# Refining a Nanobody Against the Acyl-CoA Thioesterase YigI

The target is YigI, a bacterial medium/long-chain acyl-CoA thioesterase, an enzyme that cuts the thioester bond of acyl-CoA molecules. The binder is a nanobody, a single antibody domain that makes contact mainly through three loops, CDR1, CDR2 and CDR3. Every structure and binding effect described here is a computed estimate, and only experiments could confirm it.

Target sequence: MQTENPDFRRKVQEIFDRAAFIEDVGISVSGIGVGWCETTLAVMPKHLQQNDYVHAGVLATMADHTAGGAAASVVKEDQVVLSVEFKINLLRPAIGELLRCKANLLKAGRTLIVAESEVFARAGAQEKLVAKATVTLAVVNR

Starting nanobody: EVQLVESGGGVVQPGGSLRLSCVASRIDYRLHIMAWYRQTPGNQRDWLATIINSDDASYADSVKGRFTVSRDNAKNTVYLQMNSLRPEDTALYYCRDPLRNYWGQGTLVTVSS

Co-folded model of the target and the binder:
Amino acid sequence: MQTENPDFRRKVQEIFDRAAFIEDVGISVSGIGVGWCETTLAVMPKHLQQNDYVHAGVLATMADHTAGGAAASVVKEDQVVLSVEFKINLLRPAIGELLRCKANLLKAGRTLIVAESEVFARAGAQEKLVAKATVTLAVVNR
Amino acid sequence: EVQLVESGGGVVQPGGSLRLSCVASRIDYRLHIMAWYRQTPGNQRDWLATIINSDDASYADSVKGRFTVSRDNAKNTVYLQMNSLRPEDTALYYCRDPLRNYWGQGTLVTVSS
Repeated sequence: MQTENPDFRRKVQEIFDRAAFIEDVGISVSGIGVGWCETTLAVMPKHLQQNDYVHAGVLATMADHTAGGAAASVVKEDQVVLSVEFKINLLRPAIGELLRCKANLLKAGRTLIVAESEVFARAGAQEKLVAKATVTLAVVNR
Repeated sequence: EVQLVESGGGVVQPGGSLRLSCVASRIDYRLHIMAWYRQTPGNQRDWLATIINSDDASYADSVKGRFTVSRDNAKNTVYLQMNSLRPEDTALYYCRDPLRNYWGQGTLVTVSS
């Protein structure tokens, strides 16, 4: 996988740093590469649904934005990526104090990018896959 | 300030059983995700189990099938049932609120003849 921006690490970091919602939820970047992005979230009570599982909305937000990071790593400096569609499968109840998400590009087209995000929940020493999403992103000139 | 208080530790023979309890010091402190850890001298605390309700729990491989975590919401209490105890289970046992990072002071379990 090739990138069109030698400064892609800064560009990817900025889409997290400038996103007020992402900062409020508490999602942090833990890794950046060409065509991939990894994030983490320290779970807090505000992230829980009524049965103390991590809320599906938190998982979806994490999956979508991390995919955006992976896509941003391969586009030009003057381009942005916007989610067009995603489908998420909630595979297992999300239990734990830490979430980790890894996104990888499946296809990096000129106008459309397809990414896959996997979300893991860690309880103590055990980590389990809890969600998987496919995200389609549009490449838009600024 | 909230403190978590463990109880139920003691001395037991190999093959025996003990039940540990964990309560919050304040009745108005709601327990969400709760975890049990143990520590032997000179070592880091080892994760044993995590529970969010009485039916959903995760366990470390070293204690699966022998230890069961449960909770009683009416008593705001979390339990650790320890069966088939072995000398290597001798440790100081802690409960923890991992989301808020609160720890109890621990309760000592000694497994010996």

Residues are numbered sequentially along each chain shown, not by an antibody numbering scheme.

In the starting model, the nanobody sits over target loops around Val43 to Tyr53 and Ile95 to Gly96, and beside the stretch from Ala123 to Gln126. From CDR1, Arg30 forms a salt bridge with the target's Asp52, His32 hydrogen bonds to that same aspartate and packs against Leu48, and Ile33 rests on Gly96. From CDR2, Thr50 meets Ala123, Ile52 lies against Asp52, Tyr53 and Ile95, Asp56 hydrogen bonds to Tyr53, and the backbone of Tyr59 hydrogen bonds to Gln126. Framework Trp47 covers Ala123 to Gln126. From CDR3, Pro98 touches Glu97, while Leu99 nestles among Val43, Pro45, Leu48 and Glu97.

Each candidate below adds mutations to the best design so far, called the parent.

## Candidate 1: p.Leu31Phe/p.Asp56Asn/p.Leu99Phe

This candidate changes all three loops. In the parent, Leu31 only grazes the target's Asp52, Asp56 hydrogen bonds to Tyr53 and packs on Tyr53 and Ile95, and Leu99 fills the space by Val43, Pro45, Leu48 and Glu97.

Together the mutations are expected to hurt binding badly, so the parent stays. The model finds no placement it trusts, leaving no new contacts to read. One possibility is that phenylalanine is too bulky for the space Leu99 occupies, but the three changes cannot be separated.

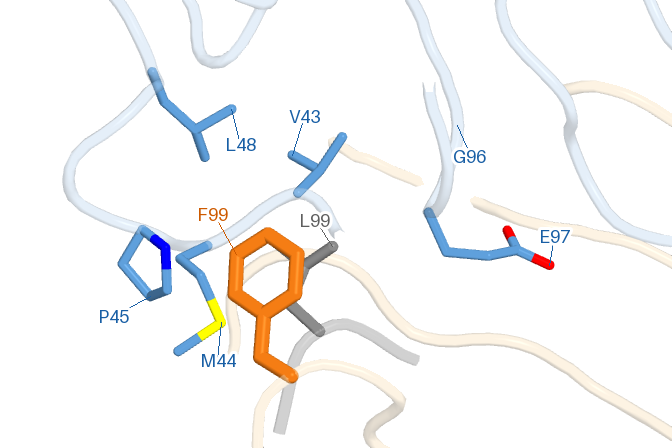
Close-up of p.Leu99Phe, with the old side chain gray, the new one orange, and the target's Val43, Met44, Pro45, Leu48, Gly96 and Glu97 blue. Dashes in these pictures mark polar contacts in a single prediction; the text follows the consensus of the predictions, so the two can differ.

## Candidate 2: p.Ile33Val/p.Tyr59Leu/p.Leu99Asn

Here Ile33, which packs on the target's Gly96, becomes a slightly smaller valine. Tyr59, whose backbone hydrogen bonds to Gln126, becomes leucine, and the greasy Leu99 becomes a polar asparagine.

The candidate comes out far behind in the prediction, and the parent is kept. Its pose is too uncertain to show what the new residues do. Asparagine's polarity may suit the surroundings of Val43 and Pro45 poorly, though this remains a guess within a triple change.

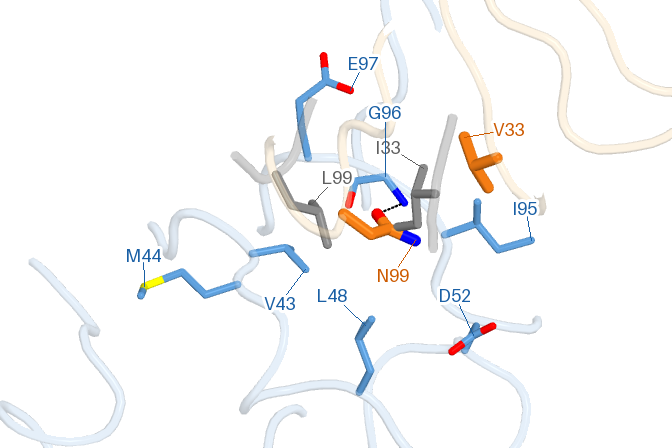
Close-up of p.Leu99Asn and p.Ile33Val near the target's Val43, Leu48, Gly96 and Glu97.

## Candidate 3: p.Thr50Ser/p.Ser58Tyr/p.Leu99Tyr

Thr50 packs on the target's Ala123, Ser58 skims Gln126 and Lys128, and Leu99 keeps its place among Val43, Pro45, Leu48 and Glu97. The mutations trim the first side chain and put large aromatic rings at the other two positions.

A large loss in binding is predicted, and the parent carries on unchanged. Yet Tyr58 gains packing on Ala123, Gln126 and Lys128, and the side chain of Tyr99 hydrogen bonds to the backbone of Gly96. Ser50 makes only slight contact, while His32 loses its packing on Asp52 and Ile52 its packing on Tyr53. Perhaps the larger side chains disturb these neighbors; the contacts alone do not settle it.

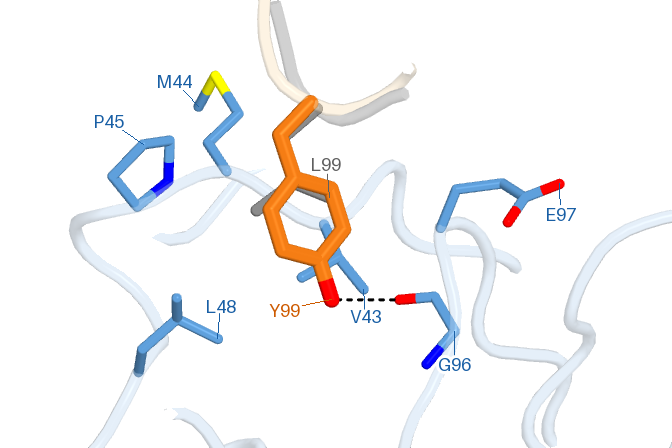
Close-up of p.Leu99Tyr near the target's Val43, Leu48, Gly96 and Glu97.

## Candidate 4: p.Ile33Leu/p.Ser54Ala/p.Arg100Asn

Ile33 packs on the target's Gly96, Ser54 has no steady contact, and Arg100 just reaches Pro45. The mutations exchange one greasy side chain for another, remove a hydroxyl, and replace a long charged side chain with a short neutral one.

This candidate comes out ahead in the prediction and becomes the parent, carrying all three mutations forward. Leu33 still packs on Gly96, Ala54 now packs on Asn51, and Asn100 makes no steady contact. The small nonpolar alanine may sit more comfortably by Asn51, but the gain belongs to the set.

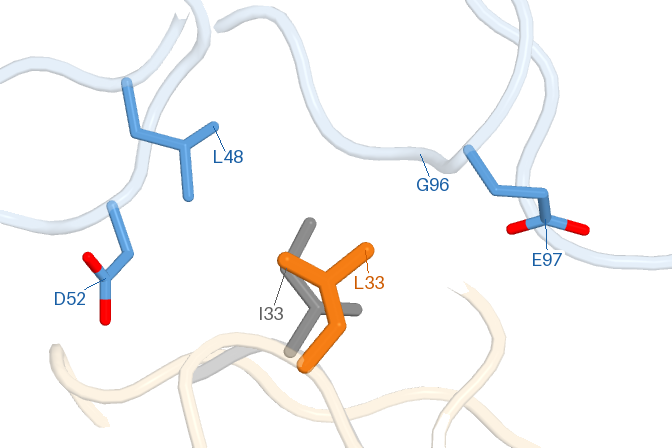
Close-up of p.Ile33Leu near the target's Leu48, Asp52, Gly96 and Glu97.

## Candidate 5: p.His32Asp/p.Ala54Leu/p.Leu99Met

In the new parent, His32 packs on the target's Pro45, Leu48 and Asp52 and hydrogen bonds to Asp52. Ala54 packs on Asn51, and Leu99 on Val43, Pro45 and Glu97. The candidate puts a negative charge at 32 and longer, flexible or bulkier nonpolar side chains at the other two positions.

These mutations are expected to hurt severely, and the parent remains. No dependable arrangement emerges from the model. Placing Asp32 near the target's Asp52 could bring like charges together, although the other two changes may share the blame.

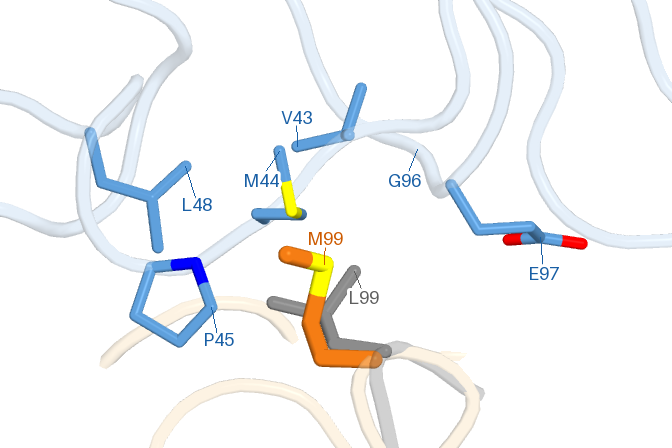
Close-up of p.Leu99Met, laid onto the earlier design's pose, near the target's Val43, Pro45, Leu48 and Glu97.

## Candidate 6: p.Leu31Phe/p.Tyr59Lys/p.Leu99Ile

Leu31 lightly touches the target's Asp52, the backbone of Tyr59 hydrogen bonds to Gln126, and Leu99 packs on Val43, Pro45 and Glu97. Position 99 stays nonpolar, with a differently branched side chain.

The candidate comes out behind in the prediction, and the parent holds. Ile99 keeps its predecessor's contacts and adds Met44, while Phe31 does no more than Leu31 did. Lys59, however, only brushes Gln126, and contacts from His32 to Pro45 and Asn53 to Asp52 disappear. Those losses may outweigh the extra packing at 99.

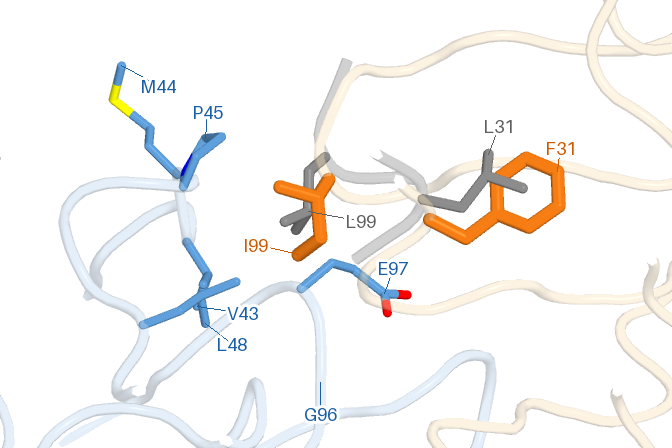
Close-up of p.Leu99Ile and p.Leu31Phe near the target's Val43, Met44, Pro45 and Glu97.

## Candidate 7: p.His32Asn/p.Leu33Phe/p.Ile52Arg

His32 both packs and hydrogen bonds around the target's Asp52, Leu33 packs on Gly96, and Ile52 lies against Asp52, Tyr53 and Ile95. The last mutation replaces a greasy side chain with a long, positively charged one.

Binding is expected to suffer greatly, so nothing is carried forward. The predicted pose is not reliable enough to assign contacts. Arg52 could in principle attract Asp52, but its charge may be a poor match for Ile95.

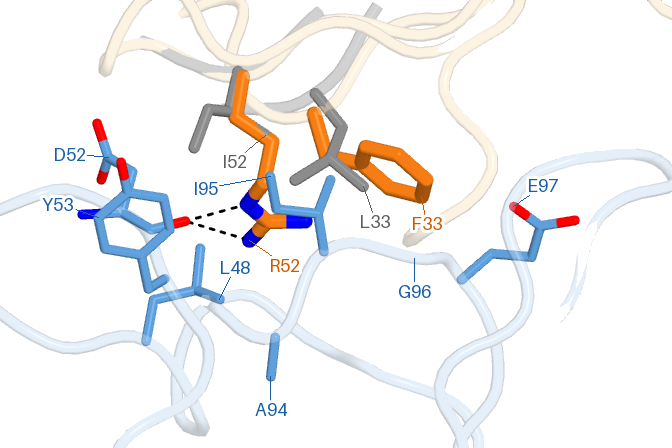
Close-up of p.Ile52Arg and p.Leu33Phe near the target's Asp52, Tyr53, Ile95 and Gly96.

## Candidate 8: p.Asn53Val/p.Asp56Tyr/p.Ser58Tyr

Asn53 packs on the target's Asp52, Asp56 hydrogen bonds to Tyr53 while packing on Tyr53 and Ile95, and Ser58 makes faint contact with Gln126 and Lys128. All three mutations lie in CDR2.

The set is expected to hurt, and the parent is retained. Val53 still packs on Asp52, and Tyr58 reaches Ile95, Ala123 and Lys128. Tyr56 keeps only Ile95, giving up the hydrogen bond to Tyr53. That lost polar contact is a plausible cost, but not a proven cause.

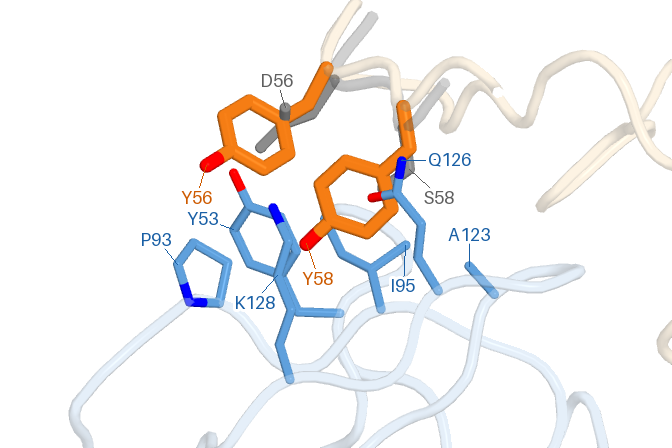
Close-up of p.Ser58Tyr and p.Asp56Tyr near the target's Tyr53, Ile95, Ala123 and Lys128.

## Candidate 9: p.Arg30Lys/p.Asn53Ser/p.Pro98Ile

In this parent Arg30 barely meets the target's Asp52, Asn53 packs on that aspartate, and Pro98 packs on Glu97. Lysine preserves the positive charge, serine is a smaller polar residue, and isoleucine replaces a rigid proline.

The candidate comes out far behind in the prediction, leaving the parent in place. With no trustworthy pose, the contacts cannot say which mutation matters most.

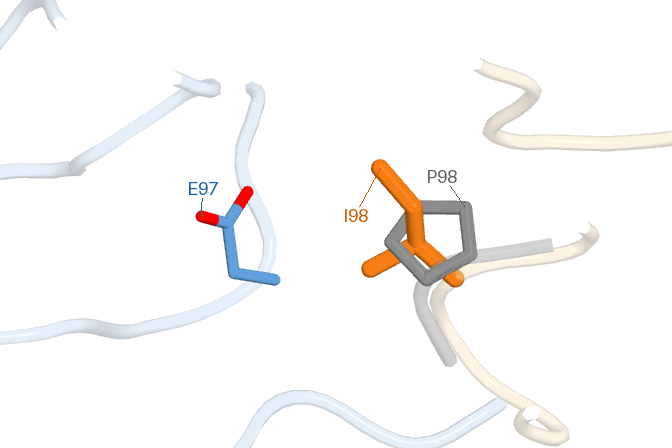
Close-up of p.Pro98Ile near the target's Glu97.

## Candidate 10: p.Leu31Arg/p.Ile52Val/p.Asp56Leu

Leu31 sits at the edge of the target's Asp52, Ile52 packs on Asp52, Tyr53 and Ile95, and Asp56 hydrogen bonds to Tyr53. The mutations add a positive charge, shorten a nonpolar side chain, and replace an acid with a greasy residue.

Predicted binding drops sharply, and the parent does not change. The model gives no clear view of the altered interface. Leucine at 56 cannot supply a side-chain hydrogen bond as aspartate can, which may contribute.

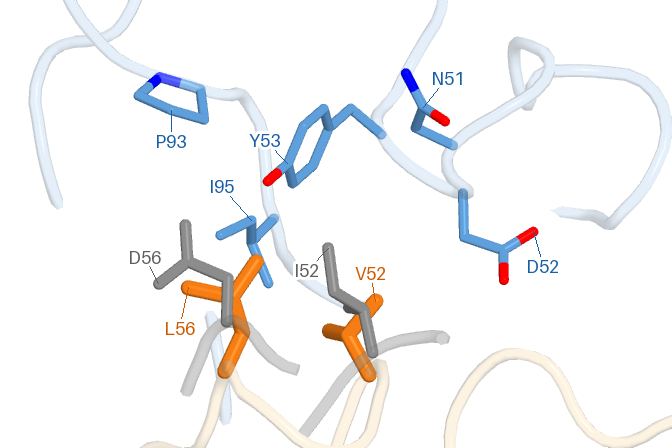
Close-up of p.Ile52Val and p.Asp56Leu near the target's Asp52, Tyr53 and Ile95.

## Candidate 11: p.Leu31Gln/p.Leu33Phe/p.Tyr59Met

Leu31 has its slight contact with the target's Asp52, Leu33 packs on Gly96, and the backbone of Tyr59 hydrogen bonds to Gln126. Phenylalanine at 33 is paired here with two different partners from before.

This combination is expected to hurt by a wide margin, so the parent persists. Its pose is again unresolved. Phe33 may be too large beside Gly96, though neither candidate carrying it isolates its effect.

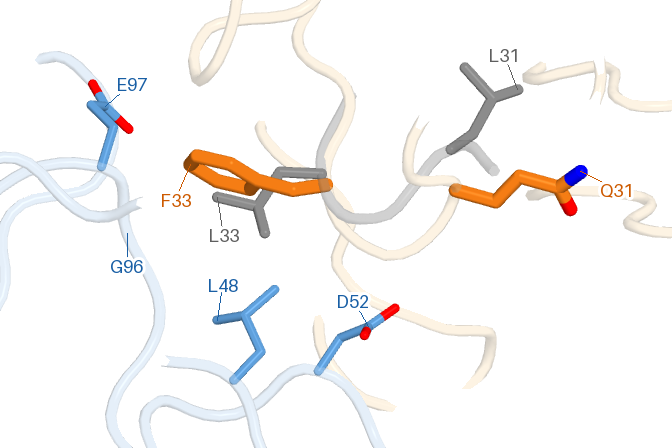
Close-up of p.Leu33Phe and p.Leu31Gln, laid onto the earlier design's pose, near the target's Leu48, Asp52 and Gly96.

## Candidate 12: p.Leu99Lys

A single mutation replaces Leu99, which packs on the target's Val43, Pro45 and Glu97, with a long, positively charged lysine.

Alone, it is expected to hurt binding severely, and the parent retains leucine. No confident contacts can be assigned to Lys99. Glu97 might seem an inviting partner for it, but a charge is probably unwelcome next to Val43 and Pro45.

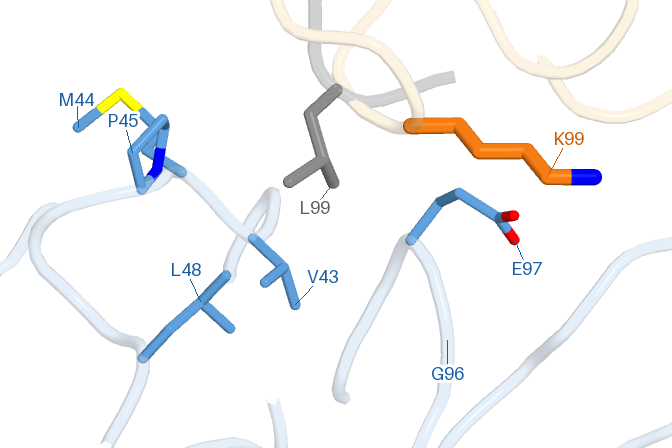
Close-up of p.Leu99Lys near the target's Val43, Pro45, Leu48 and Glu97.

## Candidate 13: p.His32Arg/p.Thr50Ser/p.Leu99Asn

His32 packs on the target's Pro45, Leu48 and Asp52 and hydrogen bonds to Asp52. Thr50 packs on Ala123, and Leu99 on Val43, Pro45 and Glu97.

The candidate comes out far behind in the prediction; the parent stays. Arg32 gains a salt bridge with Asp52 but gives up Pro45 and Leu48. The side chain of Asn99 hydrogen bonds to the backbones of Val43 and Gly96, without leucine's packing. Ser50 has only weak contact, and Asn53 loses Asp52. The new polar contacts apparently do not repay the lost packing.

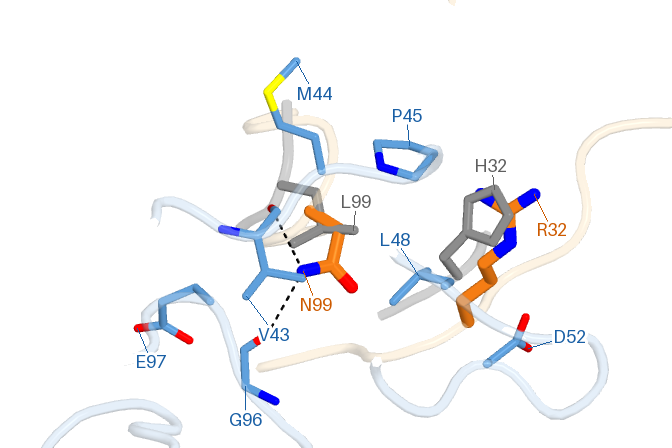
Close-up of p.Leu99Asn and p.His32Arg near the target's Val43, Pro45, Leu48 and Asp52.

## Candidate 14: p.Ser58Val

Ser58 in CDR2 makes only marginal contact with the target's Gln126 and Lys128. This single mutation replaces its small polar side chain with a compact nonpolar one.

It is expected to help, and Val58 joins the parent. Val58 packs on Ile95, a natural pairing of greasy side chains that may explain the gain. Ala54 also acquires a backbone-to-backbone hydrogen bond with Asn51, while Thr50 loses its packing on Ala123.

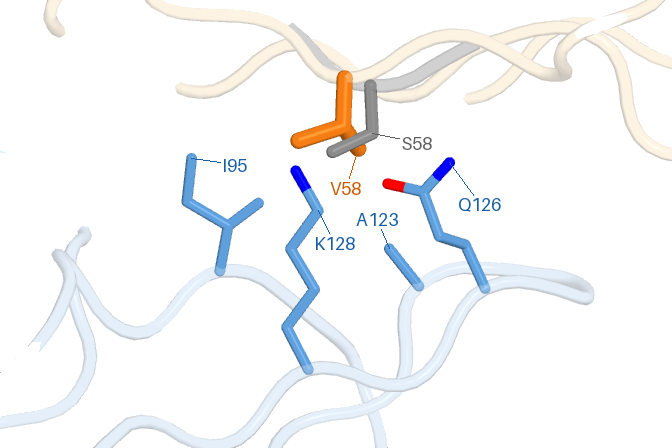
Close-up of p.Ser58Val near the target's Ile95, Ala123, Gln126 and Lys128.

## Candidate 15: p.Asn53Ser

Asn53 packs on the target's Asp52. Serine is shorter but still polar, and here it is the only change.

Predicted binding is essentially level with the parent, which keeps asparagine. The side chain of Ser53 hydrogen bonds to Asp52 and to the backbone of Asn51, while still packing on Asp52. Ala54, however, loses its backbone hydrogen bond with Asn51, so gains and losses may roughly cancel.

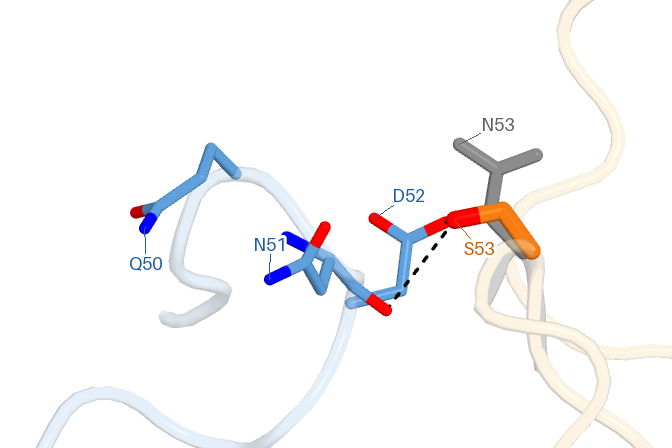
Close-up of p.Asn53Ser near the target's Gln50, Asn51 and Asp52.

## Candidate 16: p.Arg30Lys/p.Ala54Val/p.Asp55Gly

Arg30 now holds a salt bridge with the target's Asp52. Ala54 packs on Asn51 and Tyr53 and shares a backbone hydrogen bond with Asn51, whereas Asp55 has no steady contact.

The candidate comes out ahead in the prediction, and all three mutations enter the parent. Lys30 and Gly55 make no steady contact. Val54 keeps the packing on Asn51 and Tyr53 but not the backbone hydrogen bond, and Leu33 newly packs on Leu48. Valine's added nonpolar bulk may help, but the contacts do not clearly explain the improvement.

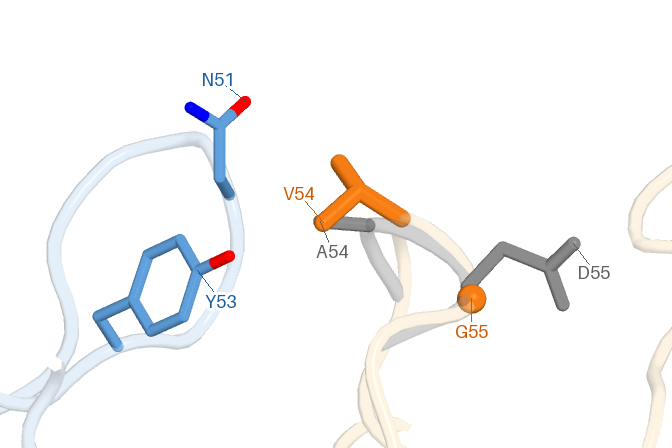
Close-up of p.Ala54Val and p.Asp55Gly near the target's Asn51 and Tyr53.

## Candidate 17: p.His32Phe/p.Val54Ser/p.Val58Ser

His32 packs on the target's Pro45, Leu48 and Asp52 and hydrogen bonds to Asp52. Val54 packs on Asn51 and Tyr53, while Val58 now lightly touches Ile95, Ala123 and Gln126. The mutations make 32 purely aromatic and return 54 and 58 to serine.

The set is expected to hurt badly, and the parent stands. Phe32 still packs on Pro45 and Leu48 but loses Asp52 entirely. Both serines touch the target only weakly, and Leu33, Ile52 and Asp56 each lose packing. Phenylalanine cannot replace histidine's polar contact, a likely part of the cost.

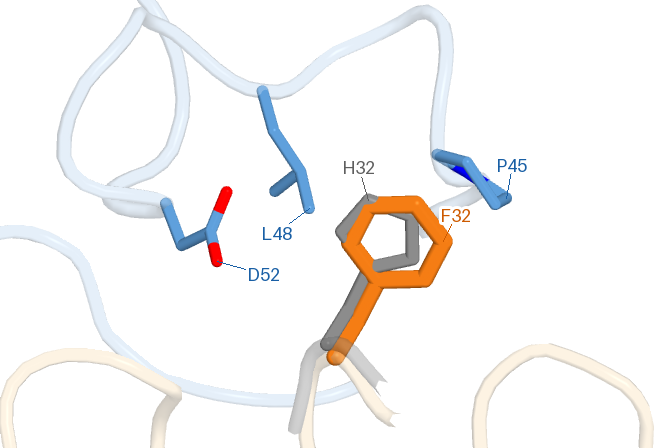
Close-up of p.His32Phe near the target's Pro45, Leu48 and Asp52.

## The Final Design

The best design is the parent set by candidate 16. It differs from the start by p.Arg30Lys/p.Ile33Leu/p.Ser54Val/p.Asp55Gly/p.Ser58Val/p.Arg100Asn, and its predicted binding is far better than the starting design's.

Final nanobody: EVQLVESGGGVVQPGGSLRLSCVASRIDYKLHLMAWYRQTPGNQRDWLATIINVGDAVYADSVKGRFTVSRDNAKNTVYLQMNSLRPEDTALYYCRDPLNNYWGQGTLVTVSS

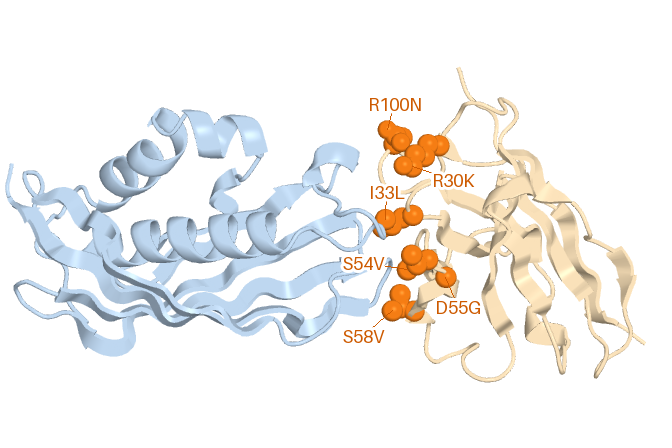
The whole final complex, with the target pale blue, the binder pale orange, and the side chains that differ from the start shown as orange spheres.

## What This Target Wants from a Binder

The predictions favor a nonpolar core with a few well-placed polar contacts. At binder position 99, leucine suits the target's Val43, Pro45 and Glu97. Lysine is the one replacement tested alone, and it is strongly disfavored; phenylalanine, tyrosine, methionine, isoleucine and asparagine also fall behind, but always in company.

Position 32 favors histidine, which combines packing on Pro45 and Leu48 with a hydrogen bond to Asp52. Aspartate, asparagine, arginine and phenylalanine all appear in losing sets. Leucine at 33 belongs to a winning set, while phenylalanine there appears only in losing ones.

In CDR2, valine at 58 has the clearest support, having helped alone. Valine at 54 is favored as part of a set. Isoleucine at 52 and aspartate at 56 are best kept for their contacts with Tyr53 and Ile95, though their replacements were never isolated. Position 53 tolerates serine in place of asparagine. Tyr59's backbone bond to Gln126, Thr50 and Pro98 also merit caution, since every set altering them loses, and Trp47, never varied, covers Ala123 to Gln126.

The salt bridge from position 30 to Asp52 seems dispensable, since the final design lacks it. The main things to avoid are a charge at 99, and trading buried-type packing for new polar contacts on the assumption that more bonds mean better binding.